# Side-chain changes in a minibinder against Mycoplasma FAD synthase

Target, Mycoplasma FAD synthase: MQYFETAFSEITPISNDKKSIVTIGNFDGFHIYHQKIIRQVLKIAQEQNLNSIIISFDKKIKNFLQHKSYQPISSKFQKLDYINNNLKQLDYFYNIKVNQELILTTKQEFVEVLKTKLNVIKIIEGEDFKFGYHAEGDINYLIQEFGSDNVIVEKRDNDVSSTNIKKLLENNQNQQAQKLLGINLKK

Starting binder: MRLSREEAIEIVRKKLEKLLATDSEYGRKDLELIIQVLESMDDEDAYKFSEALAEALEEYNEEIVVMNADDVVEYVVDVYDKVFNQ

Backbone model:
């Protein structure tokens, strides 16, 4: 596996003529959904003799979560630990610096880099994936650029996001009941 | 002066509609559940979370390069934890 920390505009072209399969995401926690997509990338890459590529990003939005309570440094160590222990079969991992140039990158420019620098012909993403400037890139644009047989659309399994929100709702309802009874005075 | 509880929640709803791609079943479901969290809160907590979430989602939207609904939901949960579980 080759690991790169780079600006998007400075991505080093892949050195072989082999075509590639990619998945793109923030990958801040490598949750079960992410692990499923990654296993499919590795499987398809092996079956079809493609380079396997993950593109991830090195920053989250931080201004509200200011340094008092939320430190992206610990999240970066968790990401690197997962990569080193679980992704040895992967060919390329790009951790892209989030800067203003990247935020302004159009969907057309994004796809151009995938095609010309990374030799991408196949993409696996969730059905709700958005990319590029103002989130103008979507699954339909990828199908237009790569062909419907080459864009693998993953439906979310077990509805993980709704489960997390439901747990949040339960926790908040319990907290409100405690306030009405005067039990939660420690806060 | 101060927004009503319903007005504050509506601001958050509009920001989430943009980010959750609510033309999909999962996006609409996630939006509805997040709004239920806000509606289940007392007025003080609803204002506190709505204000924090509106600010955080605006920042998210300005700096996002790629997103899935799961990313947005994880961020909403992180904001809740920041506001209430410090």
């Amino acid at each position: 596996m080759q690991y790169f920390e780079t600006a998007f505009s400075e991505i080093t072209p892949i050195s072989n003529d082999k075509k590639s399969i990619v998945t793109i995401g923030n990958f801040d926690g490598f949750h079960i959904y992410h692990q499923k997509i990654i296993r499919q990338v590795l499987k398809i890459a092996q079956e079809q003799n493609l380079n396997s590529i993950i593109i991830s990003f090195d920053k989250k939005i931080k201004n509200f979560l200011q340094h008092k309570s939320y430190q992206p440094i610990s999240s970066k160590f968790q990401k690197l630990d997962y990569i080193n222990n679980n992704l040895k079969q992967l060919d390329y991992f790009y951790n892209i610096k989030v800067n203003q140039e990247l935020i302004l990158t159009t969907k057309q420019e994004f796809v151009e880099v995938l095609k010309t620098k990374l030799n991408v012909i196949k993409i696996i993403e969730g059905e709700d994936f958005k990319f590029g400037y103002h989130a103008e890139g979507d699954i339909n644009y990828l199908i237009q650029e790569f062909g419907s047989d080459n864009v693998i659309v993953e439906k979310r399994d077990n509805d993980v996001s709704s489960t997390n929100i439901k747990k949040l709702l339960e926790n908040n309802q319990n907290q409100q009941a405690q306030k009405l009874l005067g039990i939660n005075l420690k806060k | 002066m101060r927004l009503s509880r319903e007005e504050a929640i509506e601001i958050v709803r509009k920001k989430l509609e943009k980010l959750l791609a609510t033309d999909s079943e999962y996006g609409r479901k996630d939006l509805e559940l997040i709004i239920q969290v806000l509606e289940s809160m007392d007025d003080e907590d609803a204002y506190k979370f709505s204000e924090a979430l509106a600010e955080a989602l605006e920042e998210y939207n300005e700096e996002i390069v790629v997103m899935n609904a799961d990313d947005v939901v994880e961020y909403v949960v992180d904001v809740y934890d920041k506001v209430f579980n410090q």

All structures and binding outcomes described here were computed rather than measured.

## Design 1: N to T at position 68, E to D at position 74

Changing the binder's N to T at position 68 and E to D at position 74 left predicted binding about the same. In its loop, T68 kept the contact with target D128 and added a hydrogen bond to target R156, while binder Y26 lost its bond to that residue's backbone. These changes may have cancelled out. D74, in helix 4, only grazed target N164. The starting binder remained the working design.

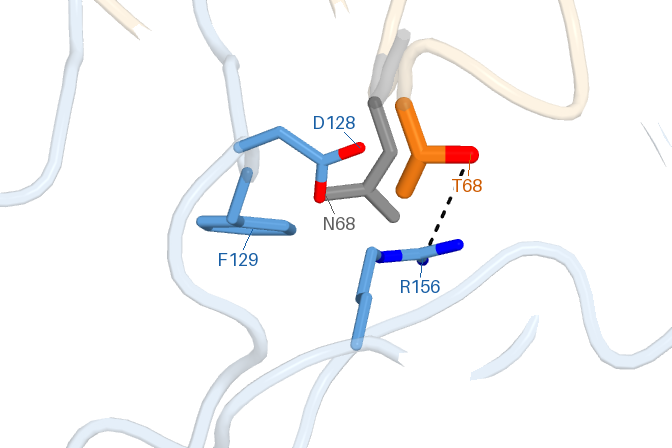
N (gray) to T (orange) at position 68, with target D128, F129 and R156 in blue. The close-ups each come from a single predicted structure, whose polar contacts are dashed; the description keeps to bonds found in a majority of the models.

## Design 2: N to Y at position 68, E to Y at position 74

With N to Y at position 68 and E to Y at position 74, the design ranked worse and was dropped. N68 had rested against target D128, while E74 had no consistent partner. The new complex could not be modelled reliably, so its contacts offered no explanation.

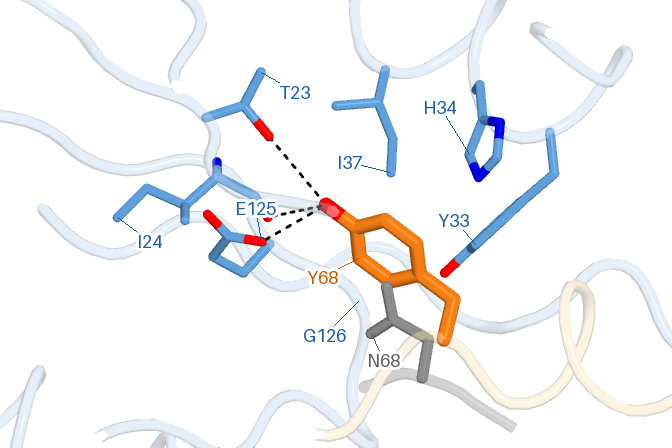
N to Y at position 68, with target residues including I24, H34 and E125.

## Design 3: N to L at position 61

The mutation N to L at position 61 strengthened the modelled interaction. The asparagine, in helix 3, had made no lasting target contact, whereas leucine lay against target H134, probably giving the ring a useful nonpolar surface. Elsewhere, binder D71 gained a salt bridge to target K60. L61 entered the working design.

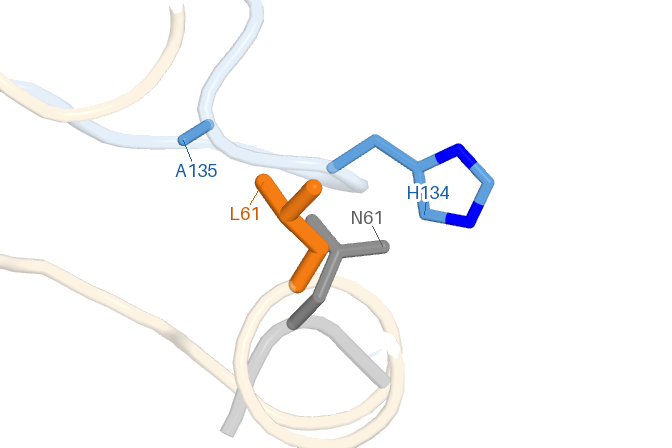
N to L at position 61, with target H134 and A135.

## Design 4: L to A at position 61

Changing L to A at position 61 gave a poorer predicted binder. Alanine scarcely reached target H134, and binder E62 lost its hydrogen bond to that histidine. Taken with the asparagine result, this suggested that both reach and nonpolar character mattered here. Leucine stayed.

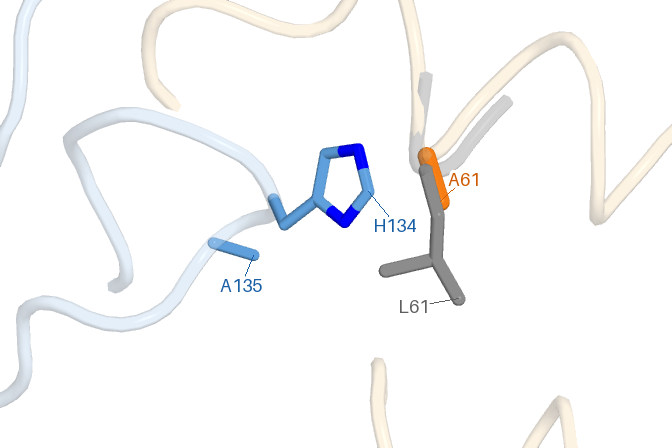
L to A at position 61, with target H134 and A135.

## Design 5: V to R at position 65

The design with V to R at position 65 was predicted to bind worse. This loop valine had nestled against target F57, L102 and I103 and made a backbone hydrogen bond with G132. Arginine instead bonded to the backbone of target I103 and lay along G132 and Y133. Its long, charged side chain apparently suited the hydrophobic patch poorly, and valine was retained.

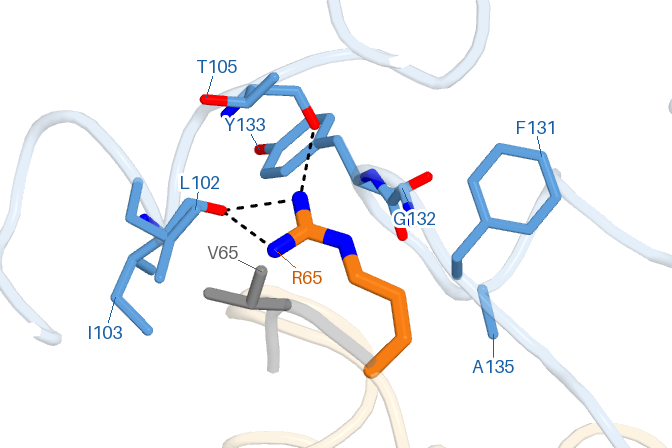
V to R at position 65, with the old binder overlaid on the new pose near target L102, I103, G132 and Y133.

## Design 6: E to L at position 63

The modelled interaction weakened with E to L at position 63, in helix 3. Leucine traded glutamate's contact with target I61 for contacts with target L65 and I103, while binder A56 and Y75 both lost their packing against target F64. The new hydrophobic contacts seemingly did not repay those losses, so E63 stayed.

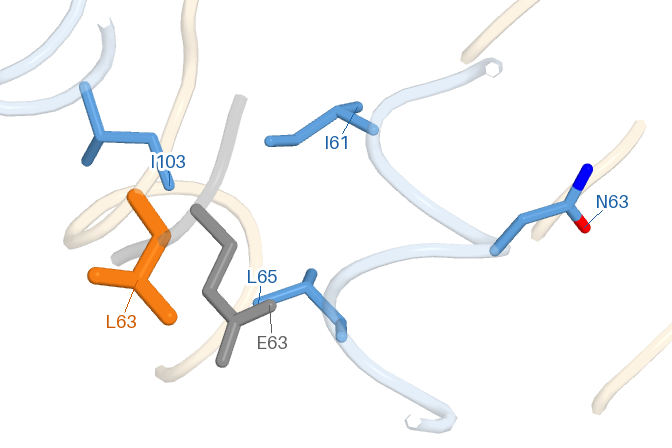
E to L at position 63, with target I61, N63, L65 and I103.

## Design 7: K to E at position 82

After the change of K to E at position 82, the design ranked worse. From helix 4, lysine had lain across target F64, L65 and Q66 and hydrogen-bonded to Q66. Glutamate kept only the L65 contact. Losing lysine's long hydrocarbon stem may therefore have mattered alongside the charge reversal. The mutation was discarded.

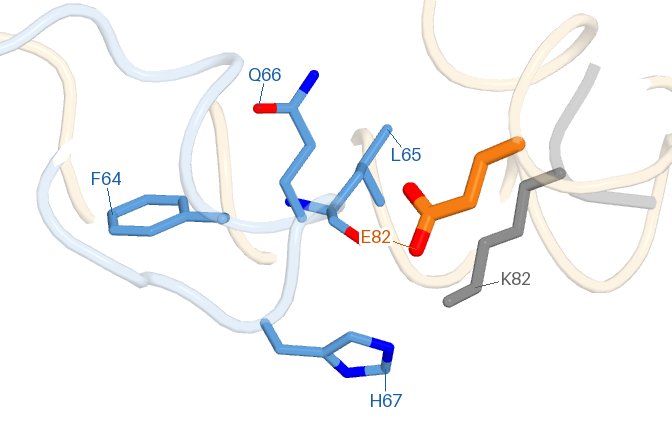
K to E at position 82, with target F64, L65, Q66 and H67.

## Design 8: M to T at position 67

A better predicted binder came from M to T at position 67. Both residues packed against target K130 and shared a backbone hydrogen bond with it, so their own contacts did not explain the gain. Neighbouring binder N68 regained contact with target D128, perhaps because the β-branched threonine steadied the loop. T67 was carried forward.

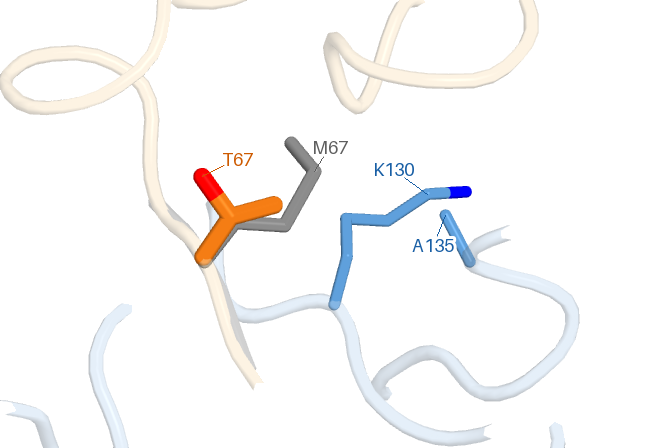
M to T at position 67, with target K130 and A135.

## Design 9: I to G at position 64

The mutation I to G at position 64 made the modelled interaction much weaker. Isoleucine had packed against target I61 and A135, while glycine only brushed the surface. Binder V65 and V66 also lost contacts with target V98 and G25, respectively. Removing the side chain probably both sacrificed packing and loosened the loop. The working design was unchanged.

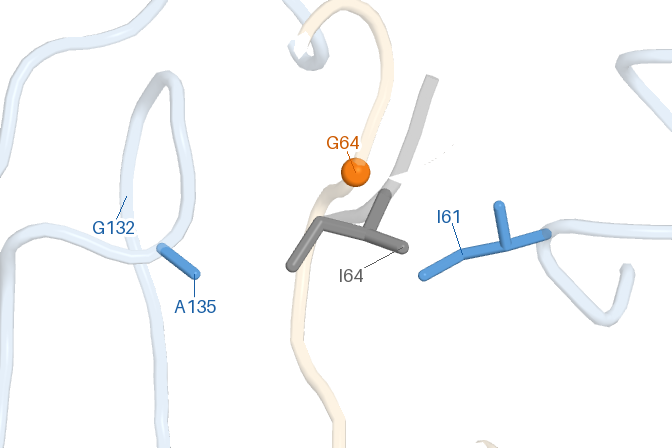
I to G at position 64, with target I61, G132 and A135.

## Design 10: L to F at position 20, I to V at position 64

Combining L to F at position 20 with I to V at position 64 produced a design that ranked better. Valine preserved the packing against target I61 and A135. F20, in another loop, lightly touched target K130, where leucine had made no steady contact. Nearby, binder S24 and Y26 gained hydrogen bonds to target E127 and S161, respectively. Neither mutation could be credited alone, and both were kept.

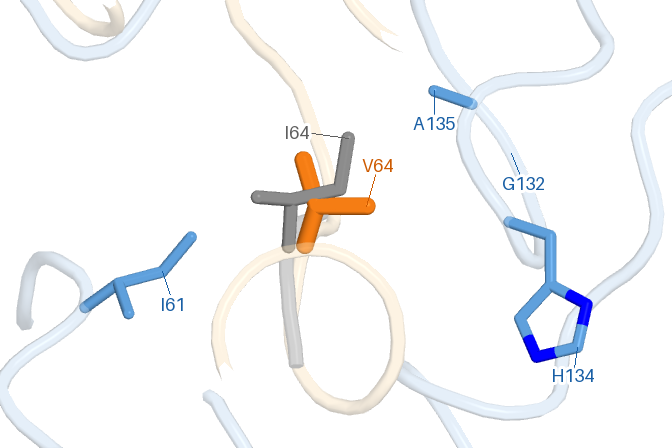
I to V at position 64, with target I61, G132, H134 and A135.

## Design 11: V to Y at position 64

With V to Y at position 64, the design was predicted to bind far worse. Tyrosine still contacted target I61 and A135 and even hydrogen-bonded to the backbone of F131, but binder E62 lost both its packing and its hydrogen bond with target H134. The bulky ring may have disturbed this neighbouring interaction. Valine stayed.

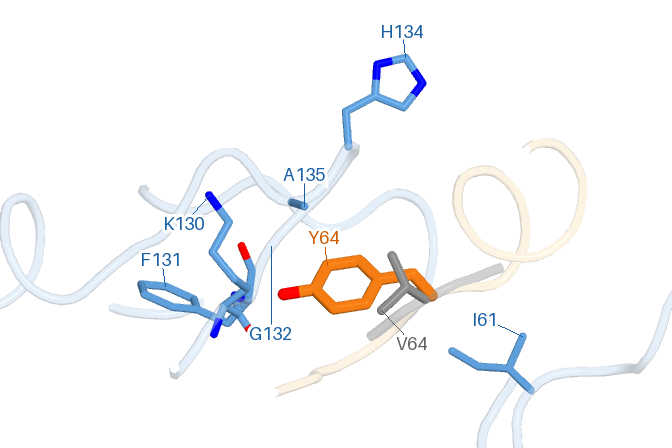
V to Y at position 64, with target residues including I61, F131, H134 and A135.

## Design 12: A to M at position 56, E to I at position 62

Two helix 3 mutations, A to M at position 56 and E to I at position 62, gave a much poorer predicted binder. Methionine lost alanine's contact with target F64. Isoleucine could not reproduce glutamate's side-chain hydrogen bond to target H134 and only skimmed that residue and I103. Either loss could have been responsible, and neither mutation was kept.

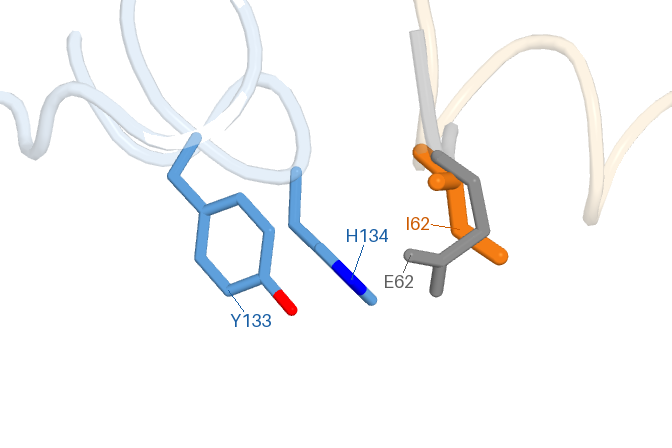
E to I at position 62, with target Y133 and H134.

## Design 13: A to S at position 69

The modelled interaction grew stronger with A to S at position 69, at the start of helix 4. Serine retained alanine's packing and backbone hydrogen bond with target D128 and added a bond from its hydroxyl. A small donor beside the carboxylate, gained without losing other contacts, plausibly explained the improvement. S69 joined the working design.

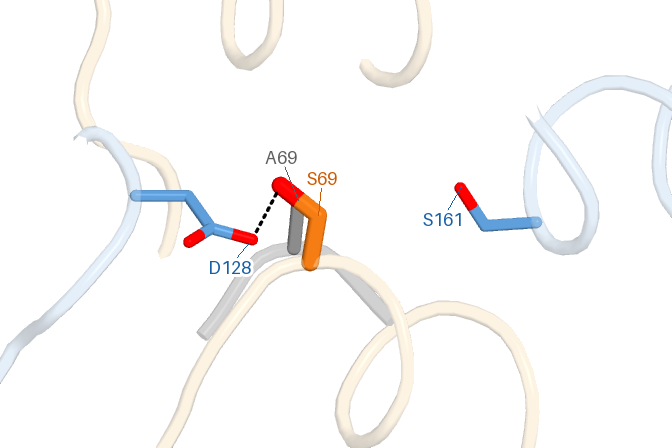
A to S at position 69, with target D128 and S161.

## Design 14: V to G at position 65

The design carrying V to G at position 65 ranked far worse. The backbone hydrogen bond with target G132 survived, but the packing against target F57, L102 and I103 vanished. As with arginine, the result pointed to a need for a nonpolar side chain on this patch. V65 was retained.

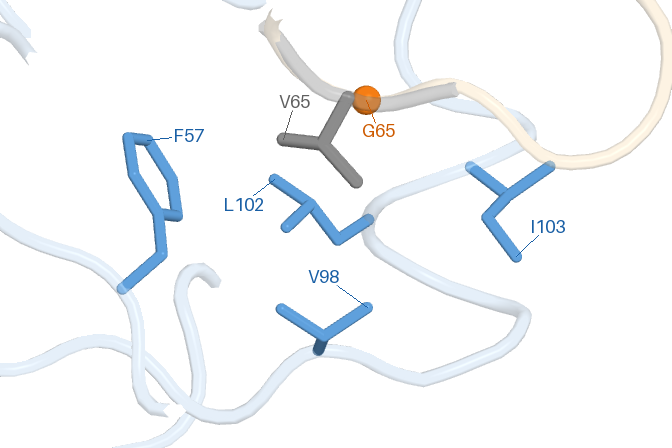
V to G at position 65, with target F57, V98, L102 and I103.

## Design 15: D to S at position 78

Changing D to S at position 78, in helix 4, weakened the modelled interaction. Aspartate had made only marginal contact with target K62, and serine had no steady partner. Attraction to that lysine may have contributed, although binder E63 and Y75 also lost contacts with target Y70 and I61, respectively. The mutation was dropped.

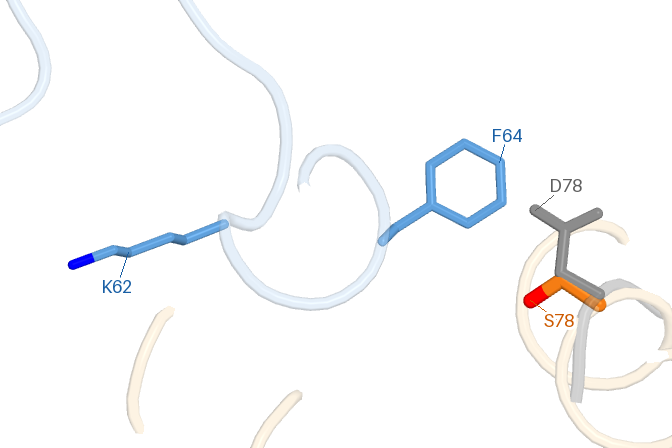
D to S at position 78, with target K62 and F64.

## The final design and what the predictions favored

Design 13 was the best overall and ranked far better than the starting binder. It carried L to F at position 20, N to L at 61, I to V at 64, M to T at 67 and A to S at 69.

Final binder: MRLSREEAIEIVRKKLEKLFATDSEYGRKDLELIIQVLESMDDEDAYKFSEALAEALEEYLEEVVVTNSDDVVEYVVDVYDKVFNQ

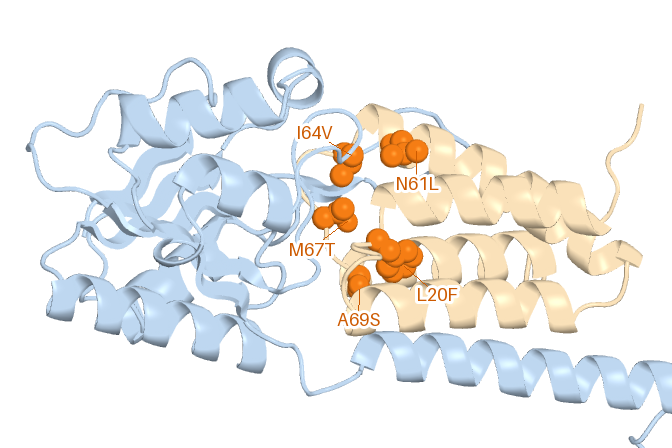
The final complex, with the target pale blue, the binder pale orange and the mutated side chains as orange spheres.

The predictions favored compact side chains along the binder loop between helices 3 and 4: valine at 64 (introduced with F20), valine at 65 against the target's hydrophobic patch, and threonine at 67, whose backbone paired with target K130. On either side, they favored nonpolar L61 and hydrogen-bonding E62 against target H134, and a small hydroxyl at 69 beside target D128. Binder E63, D78 and K82 each outranked the one replacement tried.

Other modelled contacts went untested. Binder V66 lay against target F57, F129 and F131, and binder L33, I34 and V37 covered target I165, L168 and L169. Acidic binder D42 and D45 paired with target K179, and binder D70 with target R156.

The predictions argued against glycine at 64 or 65, a large ring at 64, a long charged side chain at 65, and changes that cost the binder its hold on target H134.